# Side-chain replacements in a minibinder against a bacterial anti-sigma factor antagonist

Target, an anti-sigma factor antagonist: MKIKSRIDESIAILEIEGSLSSEEKLIFEKEINQYVEKKLNLVLDLSKVTFIDSTTLGSLVKYYSIYRKENKHILMASINRQIYDVFQLTGIAKQIQIFDSTQKAIDFIRGS

Starting binder, 63 residues: MTRKELYLLALRVLIDIFRNGPDEELREYFVDQFERVAREAKGADDGPEVREFWKEFEEVLKA

Predicted structure:
Amino acid sequence: MKIKSRIDESIAILEIEGSLSSEEKLIFEKEINQYVEKKLNLVLDLSKVTFIDSTTLGSLVKYYSIYRKENKHILMASINRQIYDVFQLTGIAKQIQIFDSTQKAIDFIRGS
Amino acid sequence: MTRKELYLLALRVLIDIFRNGPDEELREYFVDQFERVAREAKGADDGPEVREFWKEFEEVLKA
Repeated sequence: MKIKSRIDESIAILEIEGSLSSEEKLIFEKEINQYVEKKLNLVLDLSKVTFIDSTTLGSLVKYYSIYRKENKHILMASINRQIYDVFQLTGIAKQIQIFDSTQKAIDFIRGS
Repeated sequence: MTRKELYLLALRVLIDIFRNGPDEELREYFVDQFERVAREAKGADDGPEVREFWKEFEEVLKA
């Protein structure tokens, strides 16, 4: 798993590549926690993600809860069909917003 | 992925959401989602796997 991050005018953008297994969950959470502490809106670019394990998907809801309480956004972009179907079926997609691209997620934050 | 595999994965994800301890509003929402998904999965496949997920869900809710 690789994570590339950048900050674009107070929006943290995390590009995640590869597999998010339970072994990698702590690294993933450590990265997100940095931006929680900085109180930055967060966009997760999932265009290069091939697999996410269920425990990591469950932890995204935890971060959504944290972001709601801070009145900040945690948004997802460019997920593959399999992940999208899981998010639709579980109802995660009605809580965490999913965008076709990272730029559309950025535009959403800036236009709201 | 088959329809059965998708439903079983979704039930696993929902259980793991509860293990992460969502706030009360999200807890109520995801309880409703688990019940819906489990009912739909049972209608498609009345197998022992769905019953095992119900049992695990009840245990997670008690904790």

The target site combines nonpolar residues (L57, V61, V86, L89, I92) with polar and charged ones (S54, T55, S65, R68, K69, Q95). The binder meets it with its first two helices and the loop between them. All structures and binding effects here are inferred by computation, not observed.

Each variant is compared with its parent, the best design up to that point. Among the residues discussed, those numbered below 50 are the binder's and those above 50 are the target's.

## V13H/E25Y/F30M/Q33N

Binder V13 touches target S54, L57 and T90, E25 forms a salt bridge with R68, F30 lies against V61, I92 and Q95, and Q33 meets T90 and G91. What happens when all four change?

Result: The variant is strongly disfavored by the calculation. H13 and N33 make hydrogen bonds and Y25 rests on R68, but M30 has no steady contact and binder D16 leaves target T55. Lost aromatic packing and a larger, polar residue at 13 may both contribute.

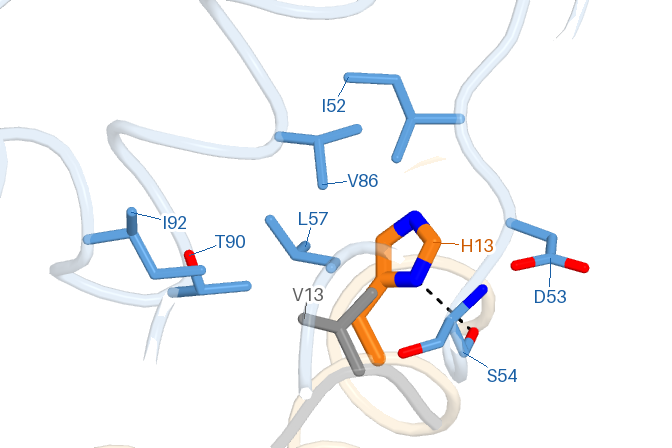
V13H near target S54, L57, V86 and T90, with the old side chain gray, the new one orange and target residues blue. In every panel, a dashed line is a polar contact in that particular model; the discussion ignores those that don't recur across predictions.

## E28Q

E28, in binder helix 2, has no steady target contact. Does its charge matter?

Result: Predicted binding is essentially unchanged. Q28 also stays off the target, which probably explains the tolerance, although binder L26 loses its contact with R68.

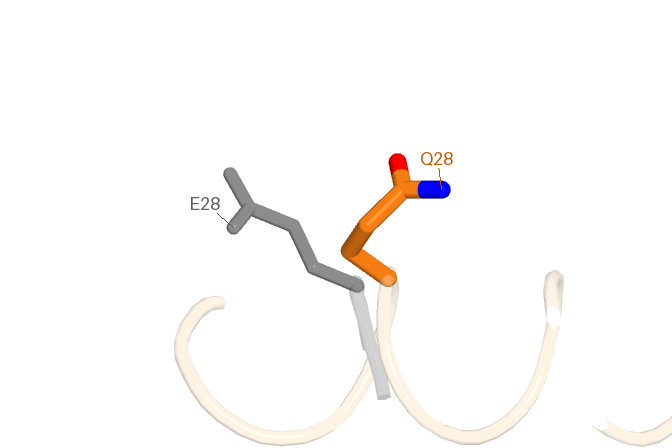
E28Q, with no target residue close enough to draw.

## I17R

I17, in binder helix 1, nestles against target V61 and I92. How does arginine fare there?

Result: This replacement is predicted to weaken binding greatly, and the complex can no longer be modelled with confidence. A long, charged side chain is probably costly to bury between two hydrocarbon groups.

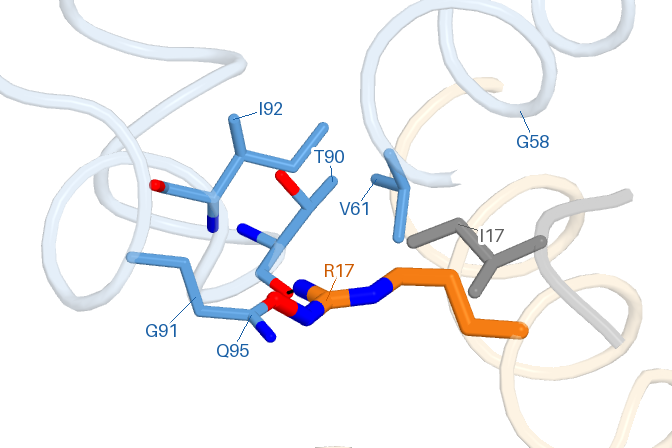
I17R near target G58, V61, T90 and I92.

## M1L/L9T/E25Y/L26D

Binder M1 touches target Q82, L9 touches V86, E25 pairs with R68, and L26 spans Y64, S65, R68 and Q95. What does this set do?

Result: It is expected to reduce affinity. T9 keeps V86, but L1, Y25 and D26 only graze the target, and binder D23 loses its bonds to S65 and R68. Loosening around the loop is a plausible cause, though no single replacement can be blamed.

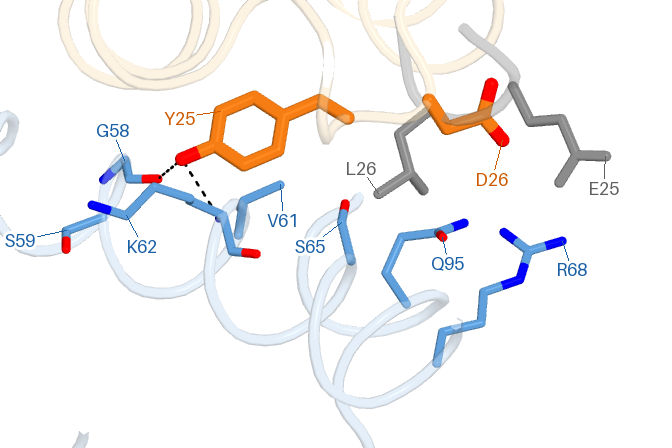
L26D and E25Y near target V61, S65, R68 and Q95.

## L26H

Binder L26, early in helix 2, covers target Y64, S65, R68 and Q95. What follows from putting histidine here alone?

Result: The design is less likely to bind, by the model. H26 retains only a hydrogen bond to Q95, which apparently cannot repay the loss of leucine's broad packing.

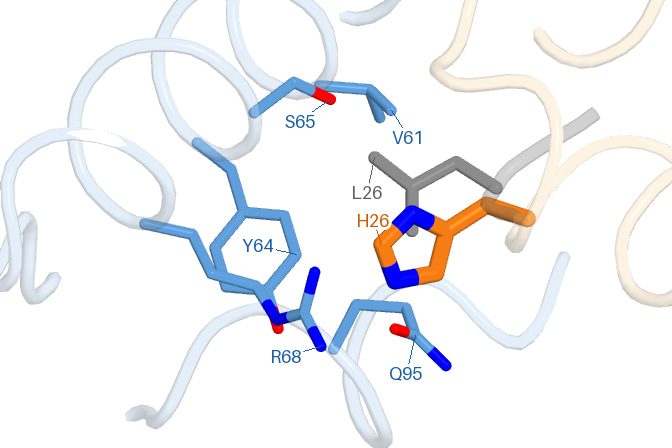
L26H near target Y64, S65, R68 and Q95.

## L6F/R12K/N20A/E25D

Binder L6 lies on target D85, V86 and L89, R12 on S54, and N20 on G58 and S59, while E25 pairs with R68. How does the variant compare?

Result: The calculation rates it level with the parent. F6 and D25 keep the same partners, A20 keeps G58, and K12 only brushes S54. The backbone of binder D23 gains a hydrogen bond to S65, while L9 loses V86 and D16 loses its bond to T55. These small shifts may cancel.

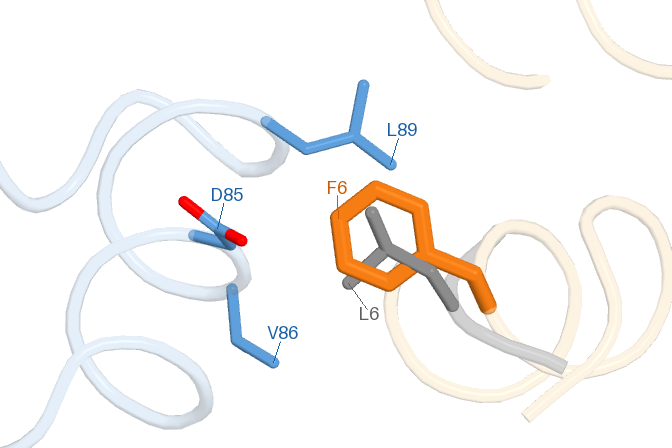
L6F near target D85, V86 and L89.

## Y29E

Binder Y29, in helix 2, rests on target G91 and Q95 and hydrogen-bonds to the G91 backbone. What is the effect of glutamate?

Result: The replacement is computed to be unfavorable. E29 forms a salt bridge with target K94 but gives up the tyrosine's contacts, and binder Q33 takes over from R36 in bonding to the L89 backbone. An ion pair, which must compete with water, seems worth less here than a well-seated ring.

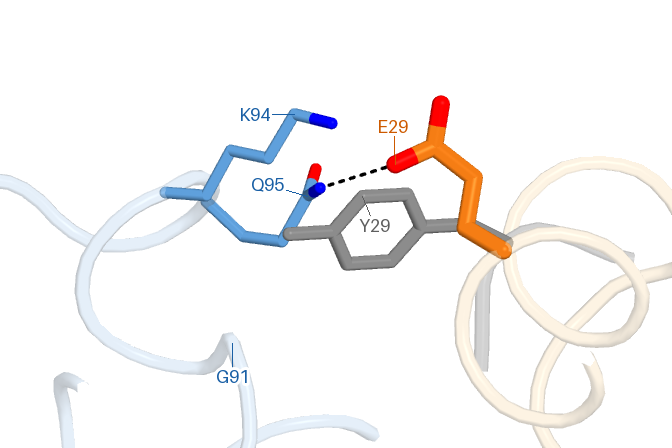
Y29E near target G91, K94 and Q95.

## L6F/L9F/N20A/P22V

Binder L6 touches target D85, V86 and L89, L9 only V86, and N20 G58 and S59. P22, in the loop, has no steady contact. Which way does this combination go?

Result: It is predicted to strengthen binding and becomes the parent. F9 reaches F51, D53, S54, L57 and V86, and V22 meets V61 and S65. F6 keeps its partners, A20 touches G58 and K62, and the D23 backbone bonds to S65. Since L6F and N20A appeared in a neutral variant, added nonpolar packing at 9 or 22 is the likelier source, but neither is isolated.

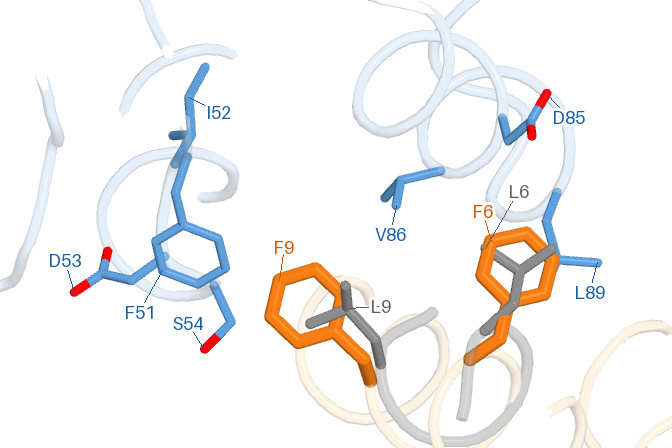
L9F and L6F near target F51, S54, D85, V86 and L89.

## Q33E

Binder Q33 sits against target T90 and G91. What does a negative charge do here?

Result: Expected affinity hardly moves, so Q33 stays. E33 keeps G91 and lets go of T90, suggesting that the latter contact contributes little.

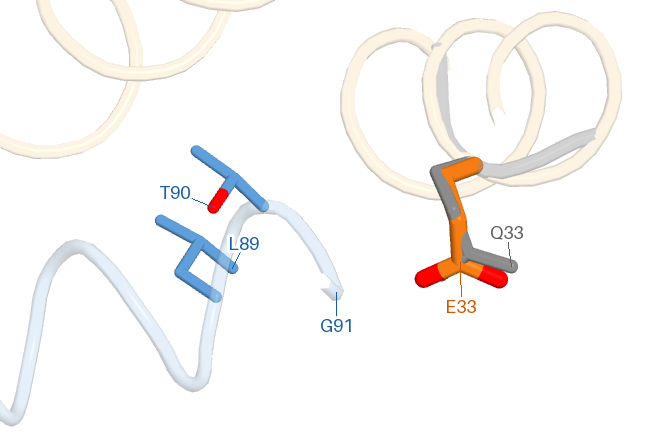
Q33E near target L89, T90 and G91.

## E25D

Binder E25 forms a salt bridge with target R68. Does the length of the acid matter?

Result: The model finds no real difference. D25 keeps the bridge and binder D23 adds one to K69, while V22 loses V61 and S65 and A20 loses K62. The loop appears able to trade contacts at little cost.

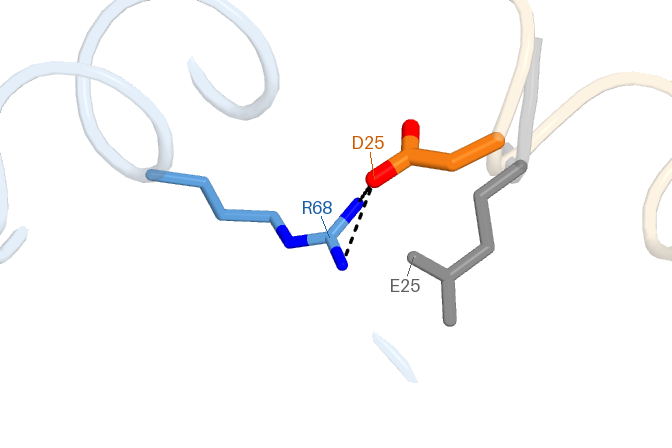
E25D beside target R68.

## Y7D/F9Y/L14F/L26K

Binder Y7 touches target L89, F9 the patch around F51 and L57, L14 T90, and L26 Y64, S65, R68 and Q95. What comes of replacing them together?

Result: A large reduction in affinity is expected. Y9 keeps most of its packing and bonds to the I52 backbone, and F14 holds T90. However, D7 scarcely reaches L89, K26 retains only Q95, and V22 comes off the target. Charges in place of packing residues at 7 and 26 are the likeliest culprits.

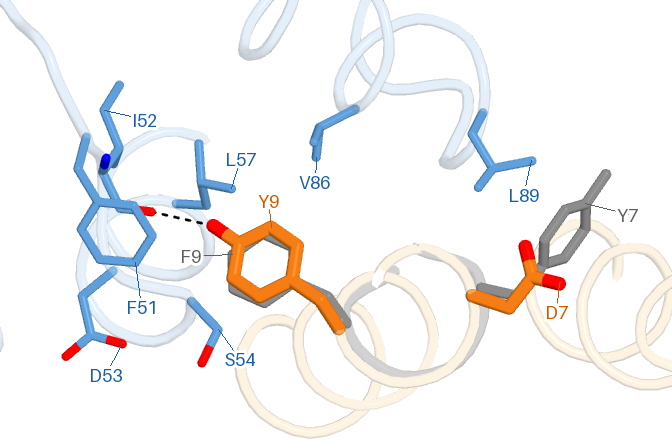
F9Y and Y7D near target F51, I52, L57, V86 and L89.

## A10G

The methyl group of binder A10, in helix 1, touches target L89. What if it is removed?

Result: The change is computed to be roughly neutral and is not kept. G10 only skims L89 and T90. Binder F6, Y7 and V37 also cover L89, which may make the methyl dispensable.

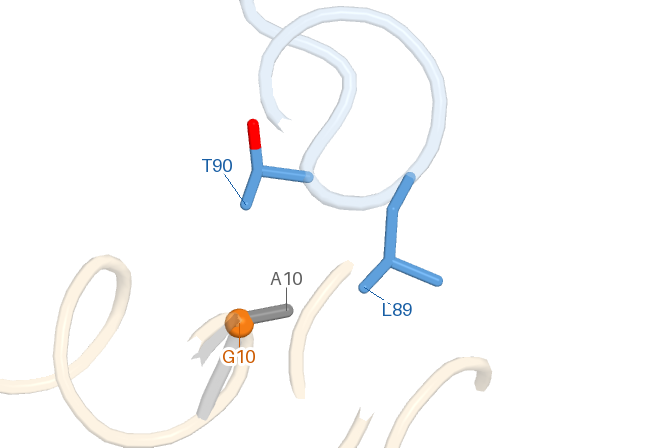
A10G near target L89 and T90.

## A44I

A44, in binder helix 2, makes no steady target contact. What does a larger, branched side chain do?

Result: The variant is favored by the calculation and becomes the parent. I44 makes no steady contact either, so the interface does not explain the gain. An effect on the binder's own packing is conceivable.

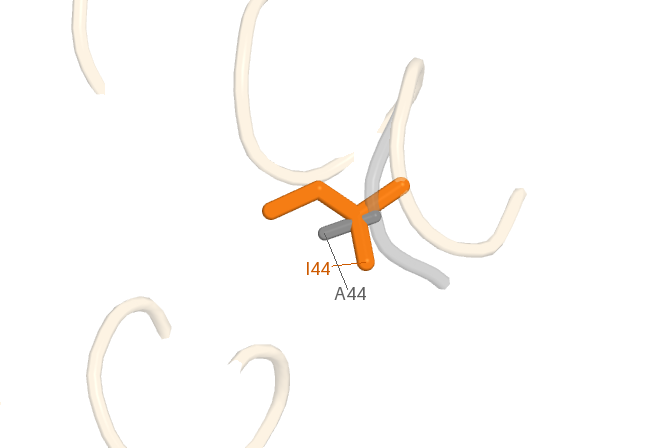
A44I, with no target residue close enough to draw.

## F9Q/A10V/L14D/D23H

Binder F9 lies on target F51, S54, L57 and V86, A10 on L89, and L14 on T90. D23 bonds to S65 and R68 and touches K69. How does this set perform?

Result: The design is far less likely to bind, by the model, and its placement on the target is uncertain. Polar groups at 9 and 14 could spoil helix 1's nonpolar face while the loop loses its acid, but these effects cannot be separated.

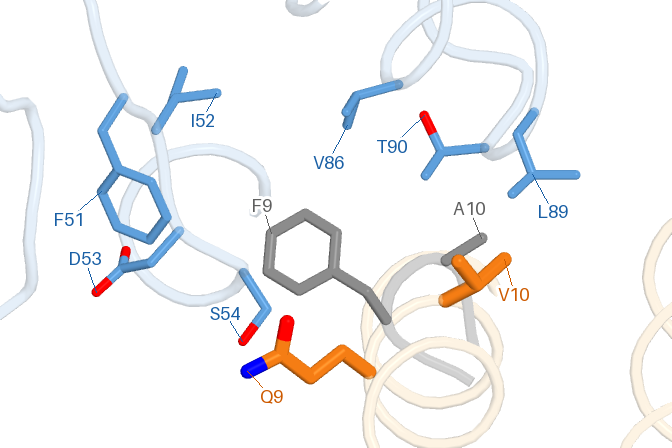
F9Q and A10V near target F51, S54, V86 and L89.

## Y29K/F30N/Q33N/V37P

Along binder helix 2, Y29 touches target G91 and Q95, F30 touches V61, I92 and Q95, Q33 meets T90 and G91, and V37 meets L89. What is the outcome of changing this face?

Result: It is computed to be highly unfavorable, and no reliable bound arrangement emerges. Both aromatic rings are gone, and proline, lacking a backbone NH, tends to break helices. Either could contribute.

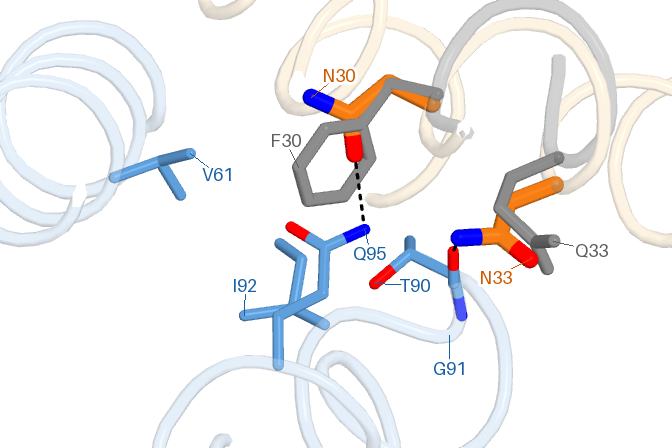
F30N and Q33N near target V61, T90, G91, I92 and Q95.

## F6I/R12V/V13Y/D16L

Binder F6 covers target D85, V86 and L89, R12 touches S54, and V13 touches S54, L57 and T90. D16 hydrogen-bonds to S54 and the T55 backbone. What do these replacements bring?

Result: Binding is predicted to weaken sharply. Y13 touches D53, S54, L57 and V86 and bonds to the I52 backbone, but I6 and V12 make only glancing contact, and L16 cannot form aspartate's hydrogen bonds. Losing those bonds and crowding position 13 are plausible causes.

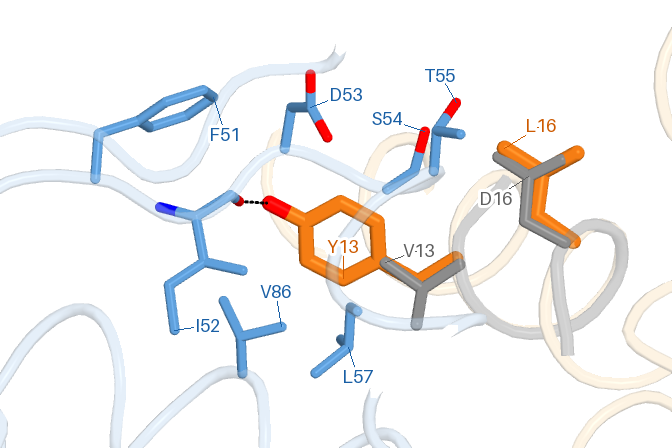
V13Y and D16L near target I52, S54, T55 and L57.

## E25R

Binder E25 pairs with the positive target R68. What happens when its charge is reversed?

Result: The calculation shows no clear preference, and E25 stays. R25 has little contact with R68, so this salt bridge appears expendable, perhaps because binder D23 also pairs with that arginine.

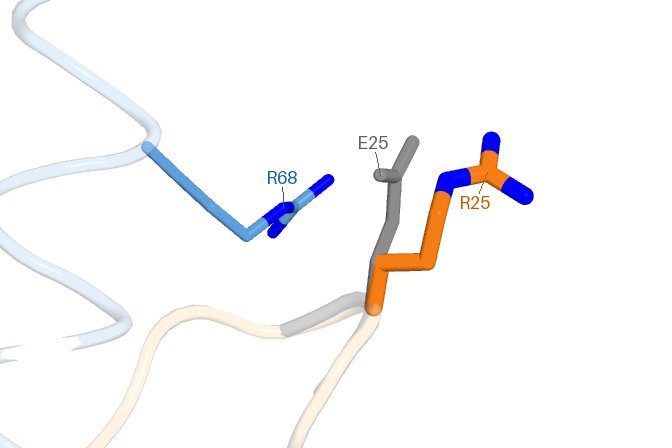
E25R beside target R68.

## A10G/R12A/D23F/F30I

Binder A10 touches target L89, R12 touches S54, D23 engages S65, R68 and K69, and F30 lies on V61, I92 and Q95. How does this combination fare?

Result: The calculation disfavors it. F23 touches the same residues without the polar bonds, G10, A12 and I30 make only faint contact, and binder L26 slips off Y64, S65 and R68. A10G was neutral alone, so suspicion falls on the others, especially at 23 and 30.

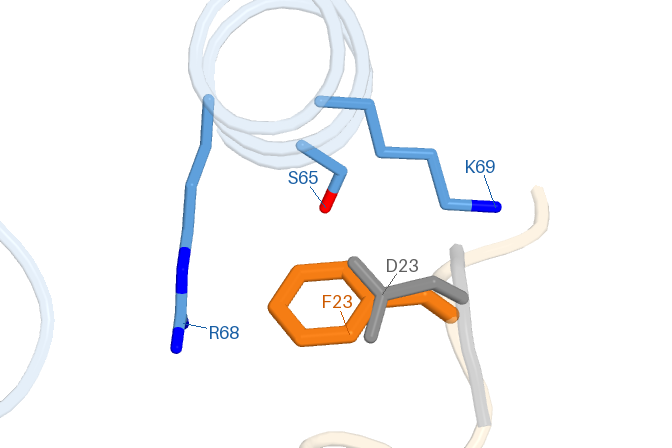
D23F near target S65, R68 and K69.

## The final design

The best design carries L6F/L9F/N20A/P22V/A44I. Its interface is modelled with confidence, and it is strongly favored over the start by the calculation.

Final sequence: MTRKEFYLFALRVLIDIFRAGVDEELREYFVDQFERVAREAKGIDDGPEVREFWKEFEEVLKA

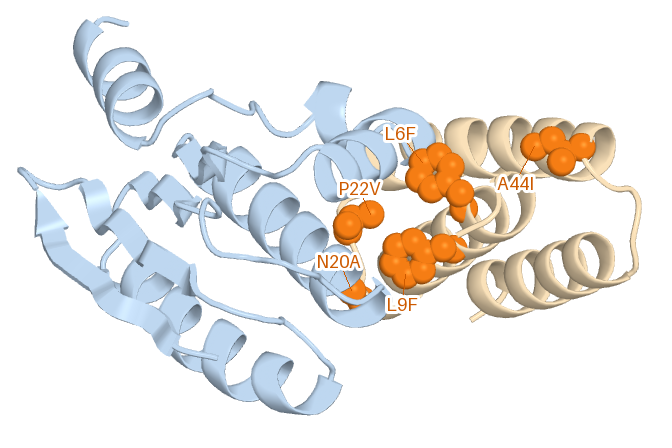
The final complex, with the target pale blue, the binder pale orange and the changed side chains as orange spheres.

## What the target wants from a binder

The predictions favor nonpolar packing across the site. Single replacements give the clearest support for an aliphatic side chain at binder 17 against target V61 and I92, leucine at 26 against Y64, S65, R68 and Q95, and tyrosine at 29 against G91 and Q95. Combined replacements suggest phenylalanine at 9 and 30, compact valine at 13, and aspartates at 16 and 23 to bond with S54 and T55 and with S65 and R68, respectively.

F6, A20 and V22 belong to the favored combination, though their separate contributions are unknown. Isoleucine at 44 is favored without any steady target contact. Positions 10, 25, 28 and 33 tolerate the single replacements tried.

The calculations argue against arginine at 17, polar or charged replacements at 26 and 29, and probably proline within helix 2. On this target, a new hydrogen bond or salt bridge is not predicted to make up for lost packing at 26 or 29.